# A nanobody against a Kitasatospora anti-sigma factor antagonist

A protein surface that mixes small hydrophobic side chains with charges and exposed backbone sets a binder two tasks: covering the nonpolar patches, and supplying partners for the polar groups it shields from water. This site, on an anti-sigma factor antagonist from an unclassified Kitasatospora, posed that problem across strands, helices and loops. All structures and binding outcomes described here were computed by a predictive model, not measured.

The target sequence, possibly one domain of the full protein, was: MFNAHMGRVGPGVVVLALEGELDYHSVVQVDEALAAVQEDGPVNVLIADCAALDYCDSTGVSALIRCYTAVQGAGGSFRIAEIPANLGRMFEITGLSSLFTCHDTVAAALKDVAAQAGDGSDEAGAAVPSELTEEGQWR

The starting nanobody was: EVQLVESGGGLVQTGGSLRLSCTASGSISSFYLIGWYRQVPGTQYELVAGIVRGDDIVYEDSVKGRFTISRDNAKNTLYLQMNSLKPEDTGMYYCAGFRLGIDPTSWGQGTQVTVSS

The predicted pose of the binder on its target:
């Protein structure tokens, strides 16, 4: 029983909330969610919210690495937040915690993104008010 | 779909205070992230203050200790108390709410805050 919930929370900032067990039965949901959000618009930062992640095996880790690779290949960055204590060792052994920037909370990840955005190098954000739709969606 | 309407902006002198309000047409407790964003012309939007999952609060470093985000779920209203205002706080302030698994981000139309020296 697994859900991958995507949401844009700022210009080019996307949260992927992972719920349940990320394994070979469920990894396709992560791949599909990422593809959809990248088609919708730029993903400069993807934050994986792992607070509700109950289980993650090596297949699940591979899916997270694919997220990293896809986001970085499009010029963005990938962050992981709130790794449950019972999964921390698995993430260390597989190298995920060393490969990506990890945060204790989603709030900490959002704060770090805000500080880095001060560099002013968001190529899509120069005309953001003209890209905001009538429904309030980022474009 | 939840609509957000901001109020409380205006012109204030350096060191002054403003209280922004954001009234929602529906429950604000359903948002994964609800918060205040601001834009200085020619820059990208920045998160000023937000509430994640209804309990974790984030502040941009430059406003920490001066601004306070709060909410009244019964009134479906989000607040930003802005104290010790500085000219660099000048900008358009937006209330925004984000739900996971639902396409529309809810944004207000913005309220202008201008801090004179």
């Amino acid at each position: 029983m697994f859900n991958a919930h995507m949401g844009r929370v700022g210009p080019g900032v996307v949260v992927l909330a992972l719920e349940g067990e990320l394994d070979y039965h469920s990894v396709v949901q992560v791949d599909e969610a990422l593809a959809a959000v990248q088609e919708d618009g730029p993903v400069n930062v993807l934050i994986a919210d792992c607070a509700a992640l109950d289980y993650c095996d090596s297949t699940g880790v591979s899916a997270l690495i694919r997220c990293y690779t896809a986001v970085q290949g499009a010029g963005g960055s990938f962050r992981i937040a709130e790794i449950p204590a019972n999964l921390g060792r698995m993430f260390e052994i597989t190298g995920l915690s060393s490969l990506f920037t990890c945060h204790d909370t989603v709030a900490a990840a959002l704060k770090d993104v805000a500080a880095q955005a001060g560099d002013g190098s968001d190529e899509a954000g120069a005309a953001v008010p003209s890209e905001l739709t009538e429904e309030g969606q980022w474009r | 779909e939840v609509q957000l309407v901001e109020s409380g902006g205006g012109l204030v002198q350096t060191g002054g205070s403003l209280r922004l309000s954001c009234t929602a047409s529906g429950s604000i407790s359903s948002f994964y992230l609800i918060g205040w964003y601001r834009q200085v012309p020619g820059t990208q939007y920045e998160l000023v203050a937000g509430i994640v999952r209804g309990d974790d609060i984030v502040y941009e470093d430059s406003v920490k200790g001066r601004f306070t985000i709060s909410r009244d779920n019964a009134k479906n209203t989000l607040y930003l108390q802005m104290n010790s205002l500085k000219p660099e706080d000048t900008g358009m302030y937006y209330c925004a709410g984000f739900r996971l698994g639902i396409d529309p981000t809810s944004w207000g139309q913005g309220t202008q805050v201008t801090v004179s020296s």

Numbering runs sequentially along each chain and follows no antibody scheme. Each candidate carried substitutions in the binder and was compared with the reference, the best design up to that point.

At the start, the binder's CDR3 lay against the target strand from H5 to V9. Binder Y32 in CDR1 touched target V15 and D49, while CDR2 faced target D49, E82 and the helix bearing V106, A107 and K111. The framework reached as far as target W138.

## The target strand and the acidic patch

The first candidate, L33→F + F98→L + D103→E, was predicted to bind much more tightly and became the reference. In CDR1, L33 had only grazed target V9 and L110, whereas F33 packed against both. In CDR3, F98 had rested on target V9, and the smaller L98 settled over G7. E103 lost the aspartate's faint contact with target Q137. Elsewhere, binder L47 and V58 gained packing on the target helix, although G101 lost its backbone hydrogen bond to target M6. Moving the aromatic ring from 98 to 33 plausibly filled the space around V9 better, but this comparison could not separate the substitutions.

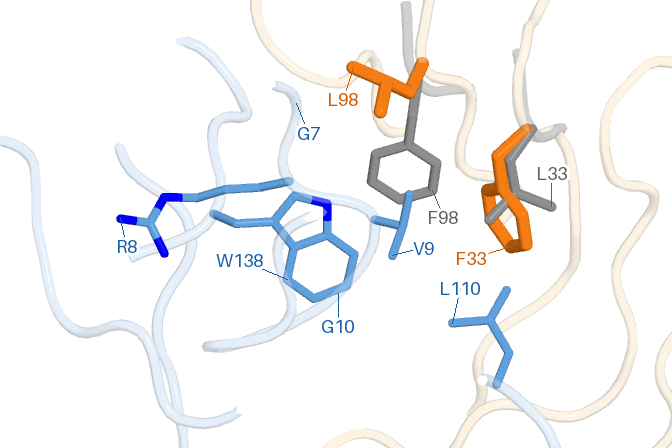
Binder F98→L and L33→F near target G7, V9 and L110, with old side chains in gray, new ones in orange and target residues in blue. Each close-up shows one of several predicted models, with close polar atoms joined by dashes; the text follows the consensus of the predictions, so the two can differ.

With R53→Y + D56→L + P104→N, predicted affinity decreased sharply. The model could not place this binder reliably, so only the old contacts offered clues. R53 in CDR2 had formed salt bridges with target D49 and E82, which neutral tyrosine could not replace. Removing D56 should have eased repulsion from target E82, but any benefit was hidden. P104, also replaced, had packed on target Q137.

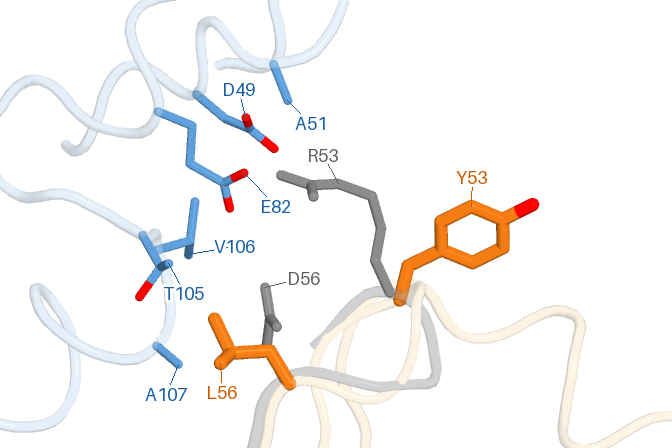
Binder R53→Y and D56→L near target D49, E82 and A107, with the candidate laid onto the earlier design's pose.

R53→K + G101→P outperformed the reference in silico and replaced it. Lysine kept the salt bridges to target D49 and E82. G101 had hardly reached target M6, while P101 packed on H5. Proline also restricts backbone motion, which may have steadied CDR3, though either substitution could have supplied the gain.

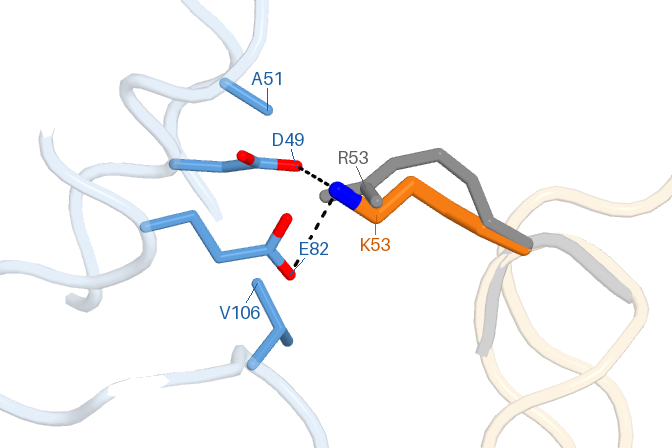
Binder R53→K beside target D49 and E82.

## The helix face and the far end of CDR3

Predicted affinity was essentially unchanged by I34→V + D56→N + P104→E, and the reference stayed. Position 34 made no lasting target contact in either form. N56 removed the negative charge near target E82 but only brushed target T105 and A107, and E104 gave up the proline's packing on target Q137. Binder E103 gained a hydrogen bond to the backbone of target M6, while binder T105 lost its bond to the backbone of target R8. Gains and losses may have cancelled.

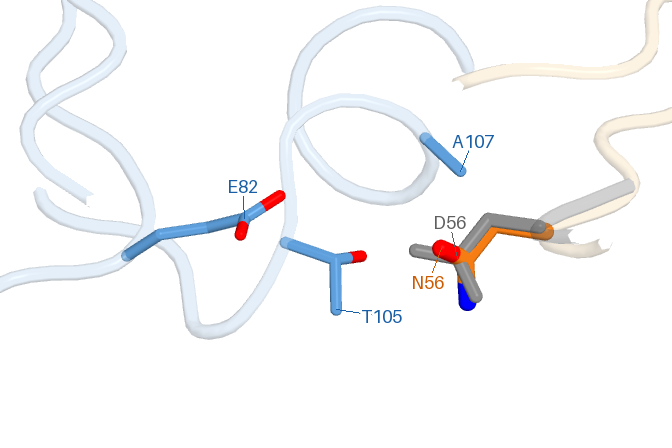
Binder D56→N near target E82, T105 and A107.

The candidate Y59→L + T105→G + S106→D was predicted to bind more weakly. Position 59 stayed at the margin of target K111, and binder position 106 at the margin of target G136. The clearest change was at binder T105, which had hydrogen-bonded to the backbone of target R8 and packed on W138. Glycine kept only glancing contacts, making this the likeliest source of the loss.

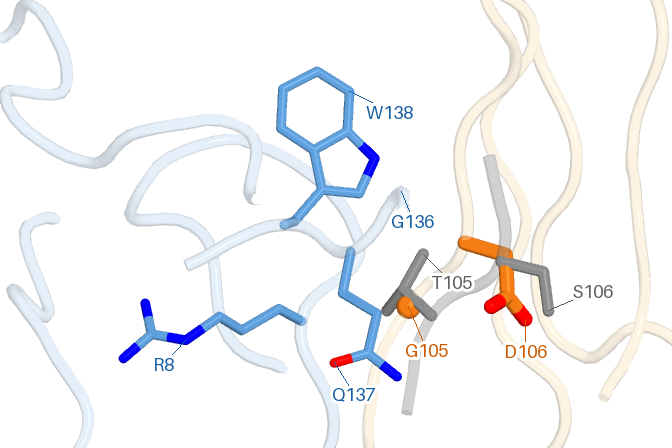
Binder T105→G and S106→D near target R8, G136, Q137 and W138.

## CDR3 over the target's G7

K53→R + L98→F + P101→G underperformed badly in silico. No dependable pose emerged to show what became of K53's salt bridges, L98's packing on target G7 or P101's on H5. However, restoring R53 and G101 left this sequence different from the first candidate only at 98, which pointed to phenylalanine as the problem. F98 had been accommodated alongside L33 at the start, so perhaps rings at both 33 and 98 crowded the space around target V9.

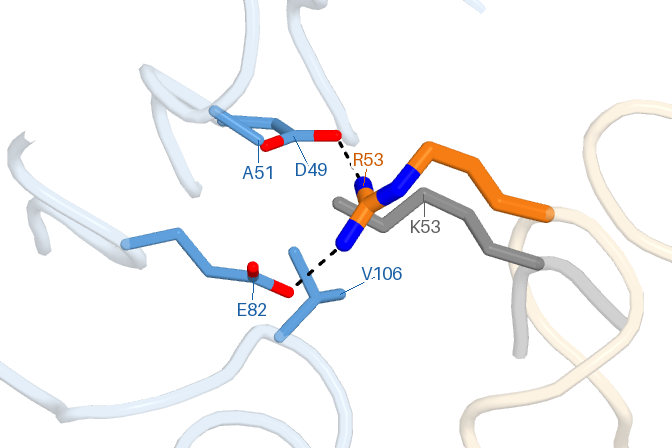
Binder K53→R beside target D49 and E82.

Predicted affinity also fell steeply for Y59→Q + L98→Y + T105→M, whose placement was uncertain. Y59 had scarcely touched the target, but tyrosine at 98 put a large ring where leucine had fitted over target G7. Methionine at 105 replaced a small polar residue that had engaged target R8 and W138. Either change could have been disruptive.

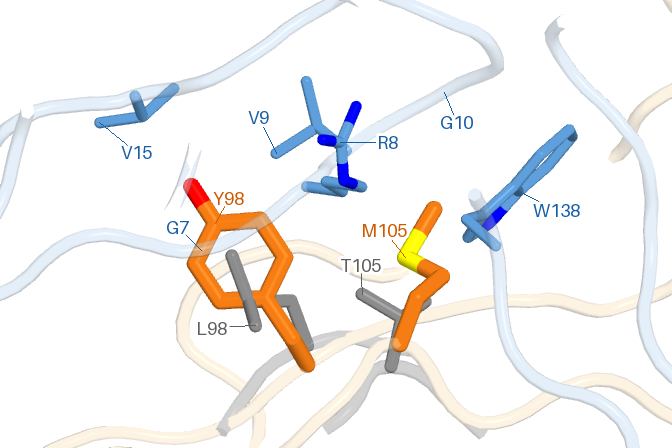
Binder L98→Y and T105→M near target G7, R8, V9 and W138, with the candidate laid onto the earlier design's pose.

L98→F + R99→D + P104→E was predicted to bind far more weakly, again without a trustworthy pose. R99 had made no persistent target contact, and the loss of P104's packing on target Q137 had been tolerated in an earlier candidate. Suspicion therefore fell on the ring at 98, although the added negative charge could not be excluded.

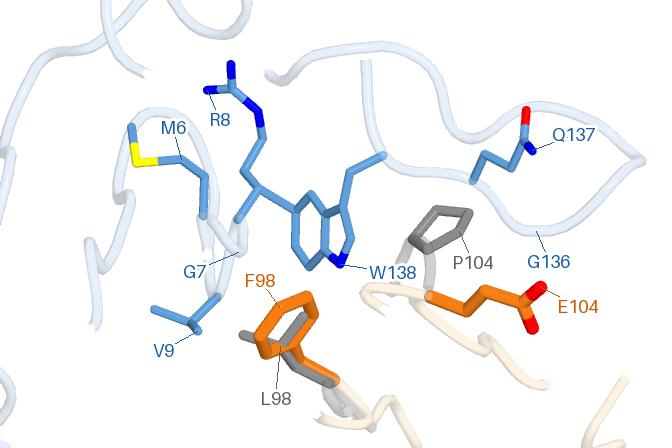
Binder L98→F and P104→E near target G7, V9 and Q137.

## CDR2 along the helix

For V52→I + T105→V, predicted affinity decreased greatly, and the model found no convincing placement. V52 had packed on target V106 and A107, where isoleucine's extra carbon may not have fitted. Valine at binder position 105 kept threonine's shape but lacked its hydroxyl, at a position that had hydrogen-bonded to target R8. Both substitutions looked conservative, and their effects could not be separated.

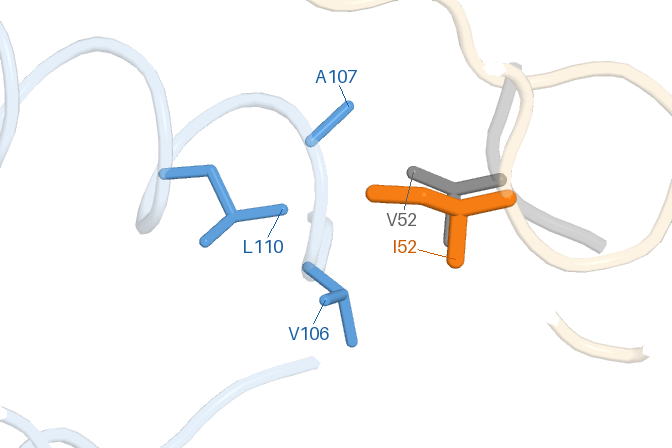
Binder V52→I near target V106, A107 and L110.

The pair D56→N + R99→D underperformed by a wide margin in silico. As before, N56 removed a like charge near target E82 and lightly touched target T105 and A107. Neither arginine nor aspartate at 99 held a target contact. These contacts did not explain the loss, though an indirect effect on CDR3's shape was possible.

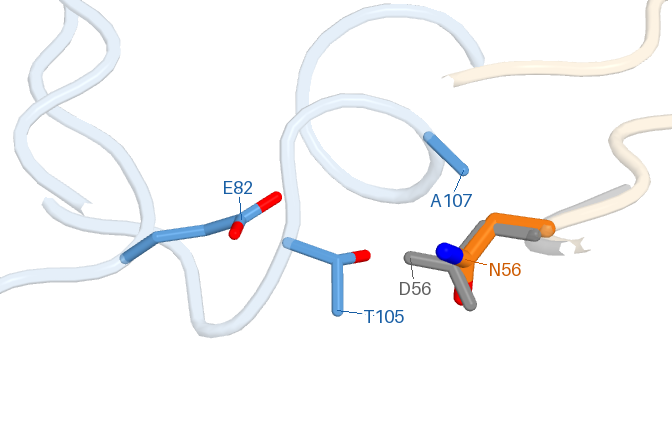
Binder D56→N near target E82, T105 and A107.

## CDR1 and its CDR3 neighbours

Y32→R + P101→N + S106→D was predicted to bind much more weakly, with no reliable pose. Y32 had done two jobs, packing its ring on target V15 and hydrogen-bonding to D49. Arginine could in principle pair with that aspartate, but would probably cover the valine poorly. The candidate also gave up the proline that had packed on target H5, while binder S106 had been only peripheral.

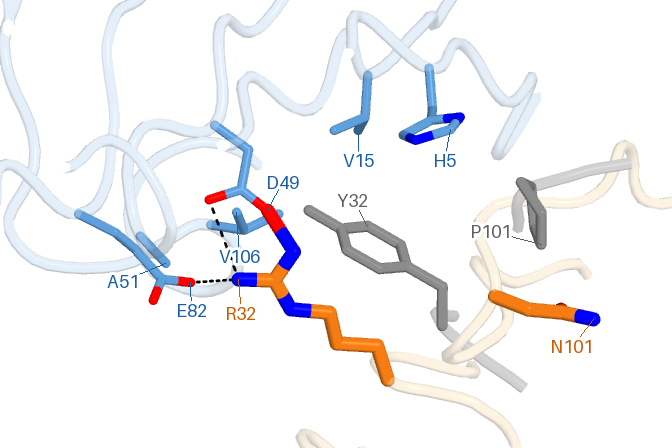
Binder Y32→R and P101→N near target H5, V15 and D49.

A large decrease in predicted affinity followed Y32→V + V52→I, and the binder's position was again unresolved. Valine at 32 was shorter than tyrosine and had no hydroxyl to offer target D49. Isoleucine again enlarged the residue facing target V106 and A107. Both candidates carrying I52 had fared poorly, but each had another plausible cause.

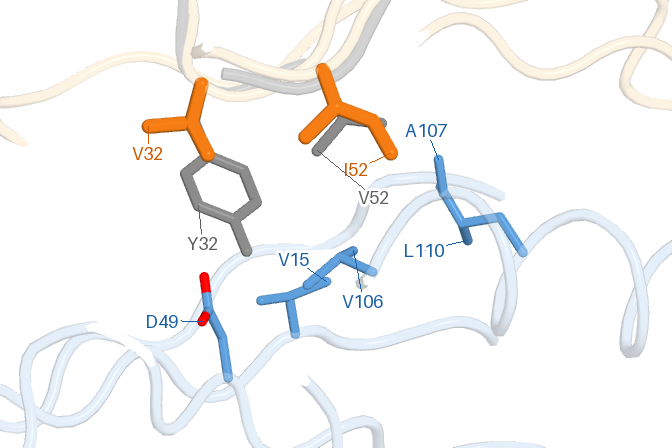
Binder Y32→V and V52→I near target V15, D49, V106 and A107, with the candidate laid onto the earlier design's pose.

F33→Y + L98→W + L100→N fell far below the reference in silico. Y33 preserved the packing on target V9 and L110, and W98 spread beyond G7 to target H5, M6, V9 and V15. N100, however, lost the leucine's contact with target H5. The tryptophan's broader coverage did not yield a better design, perhaps because of crowding, the lost leucine or the cost of burying the new hydroxyl at 33.

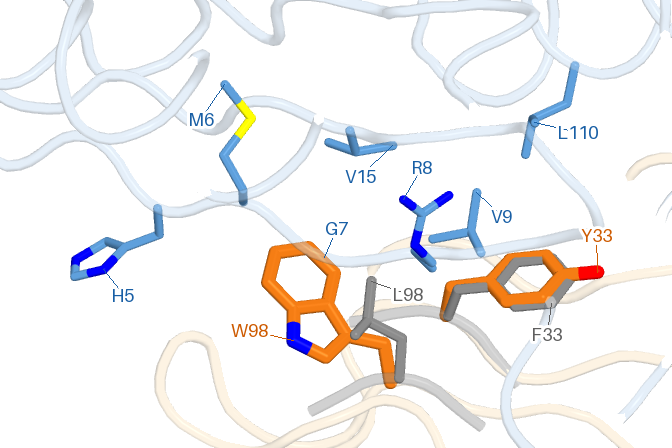
Binder L98→W and F33→Y near target H5, G7, V9, V15 and L110.

With Y32→V + L98→F + P101→L, the binder was predicted to bind far more weakly. It moved to a different surface: V32 lay on target S58, F98 on I93 and T94, and L101 on M90. These replaced the contacts with target V15, D49, G7 and H5. The move more likely reflected a poor fit at the original site than a useful second site.

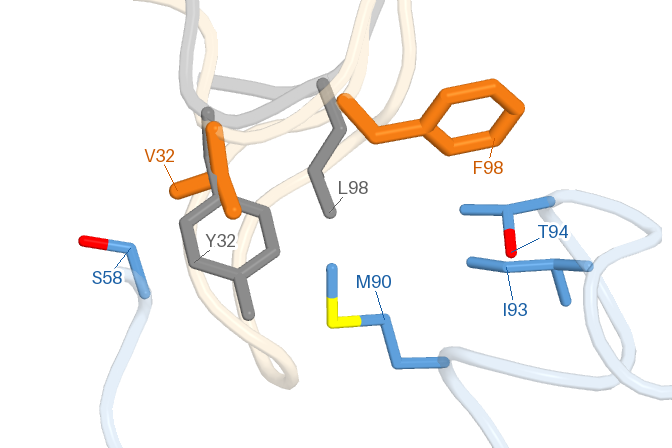
Binder Y32→V and L98→F near target S58, M90, I93 and T94, with the old binder laid onto the new pose.

## The CDR3 loop and the residues around it

Predicted affinity increased with R99→D + I102→L + P104→E, which became the reference. None of the new side chains held a steady target contact. Of the old ones, only P104 had done so, with target Q137. The gains came from their neighbours: L98 added packing on target V9, L100 packed on M6, and E103 hydrogen-bonded to the M6 backbone, although P101 left target H5. That hydrogen bond had also appeared in the earlier posed candidate with E104, suggesting that replacing proline let the loop resettle. D99 had previously accompanied large losses, so its effect seemed to depend on context.

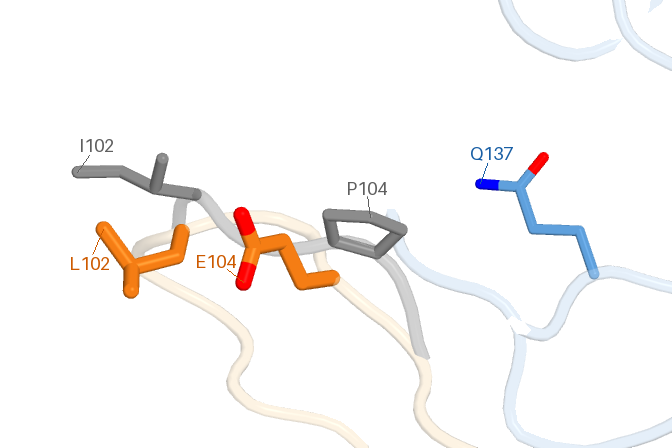
Binder I102→L and P104→E near target Q137.

Y32→F + Y59→I + L98→I underperformed this reference heavily in silico. The binder shifted, placing F32 on target S58 and V61 and I98 on I93 and T94, while I59 grazed target Y68 instead of K111. Phenylalanine lacked the hydroxyl for target D49, and isoleucine, branching closer to the backbone than leucine, may have fitted poorly over G7 and V9. No substitution could be blamed alone.

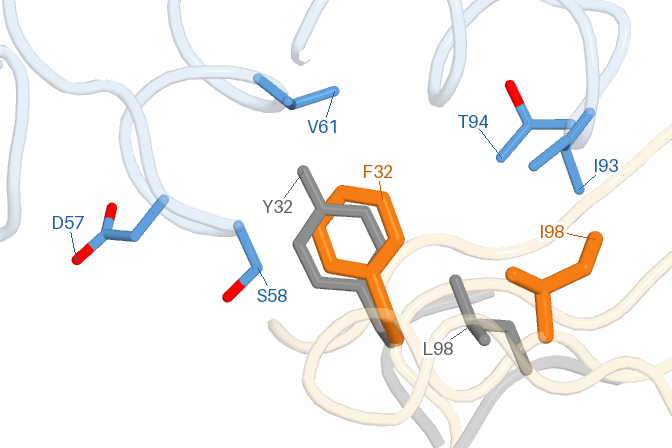
Binder Y32→F and L98→I near target S58, V61, I93 and T94, with the old binder laid onto the new pose.

## The whole interface

The best design carried L33→F + R53→K + F98→L + R99→D + G101→P + I102→L + D103→E + P104→E. It was predicted to bind much more tightly than the starting nanobody, with a confidently modelled interface.

Its sequence was: EVQLVESGGGLVQTGGSLRLSCTASGSISSFYFIGWYRQVPGTQYELVAGIVKGDDIVYEDSVKGRFTISRDNAKNTLYLQMNSLKPEDTGMYYCAGLDLPLEETSWGQGTQVTVSS

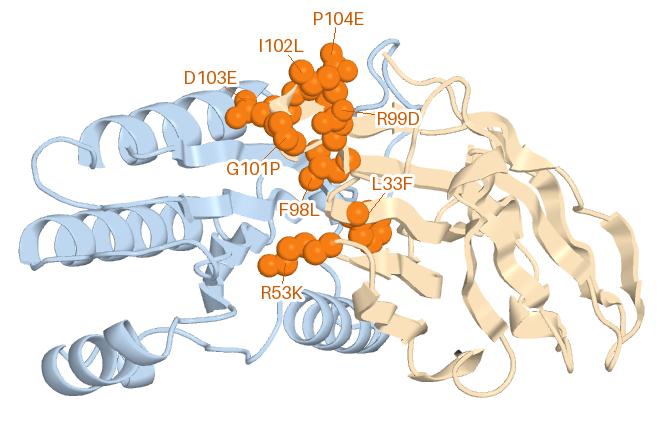
The final complex, with the target in pale blue, the binder in pale orange and side chains that differ from the start as orange spheres.

The predictions favored a closely fitted hydrophobic centre: phenylalanine at binder position 33 against target V9 and L110, leucine at 98 over G7 and V9, leucine at 100 on H5 and M6, and valine at 52 on V106 and A107. Around it, they favored polar groups with specific partners: tyrosine at 32 for target D49 and V15, a positive residue at 53 for D49 and E82, and glutamate at 103 and threonine at 105 for the backbone of target M6 and R8. The unchanged framework completed the interface, with binder Y37, Y45 and W107 covering target P11 and its surroundings, and binder D61 pairing with target K111.

The predictions argued against an aromatic residue at 98 alongside one at 33, and more tentatively against replacing Y32 or T105, enlarging V52 or removing the charge at 53. Relieving the like charge at 56 brought no evident benefit. Because substitutions came in groups, most of these preferences remained inferences, and the CDR3 residues that did not touch the target were best judged together, by how they positioned their neighbours.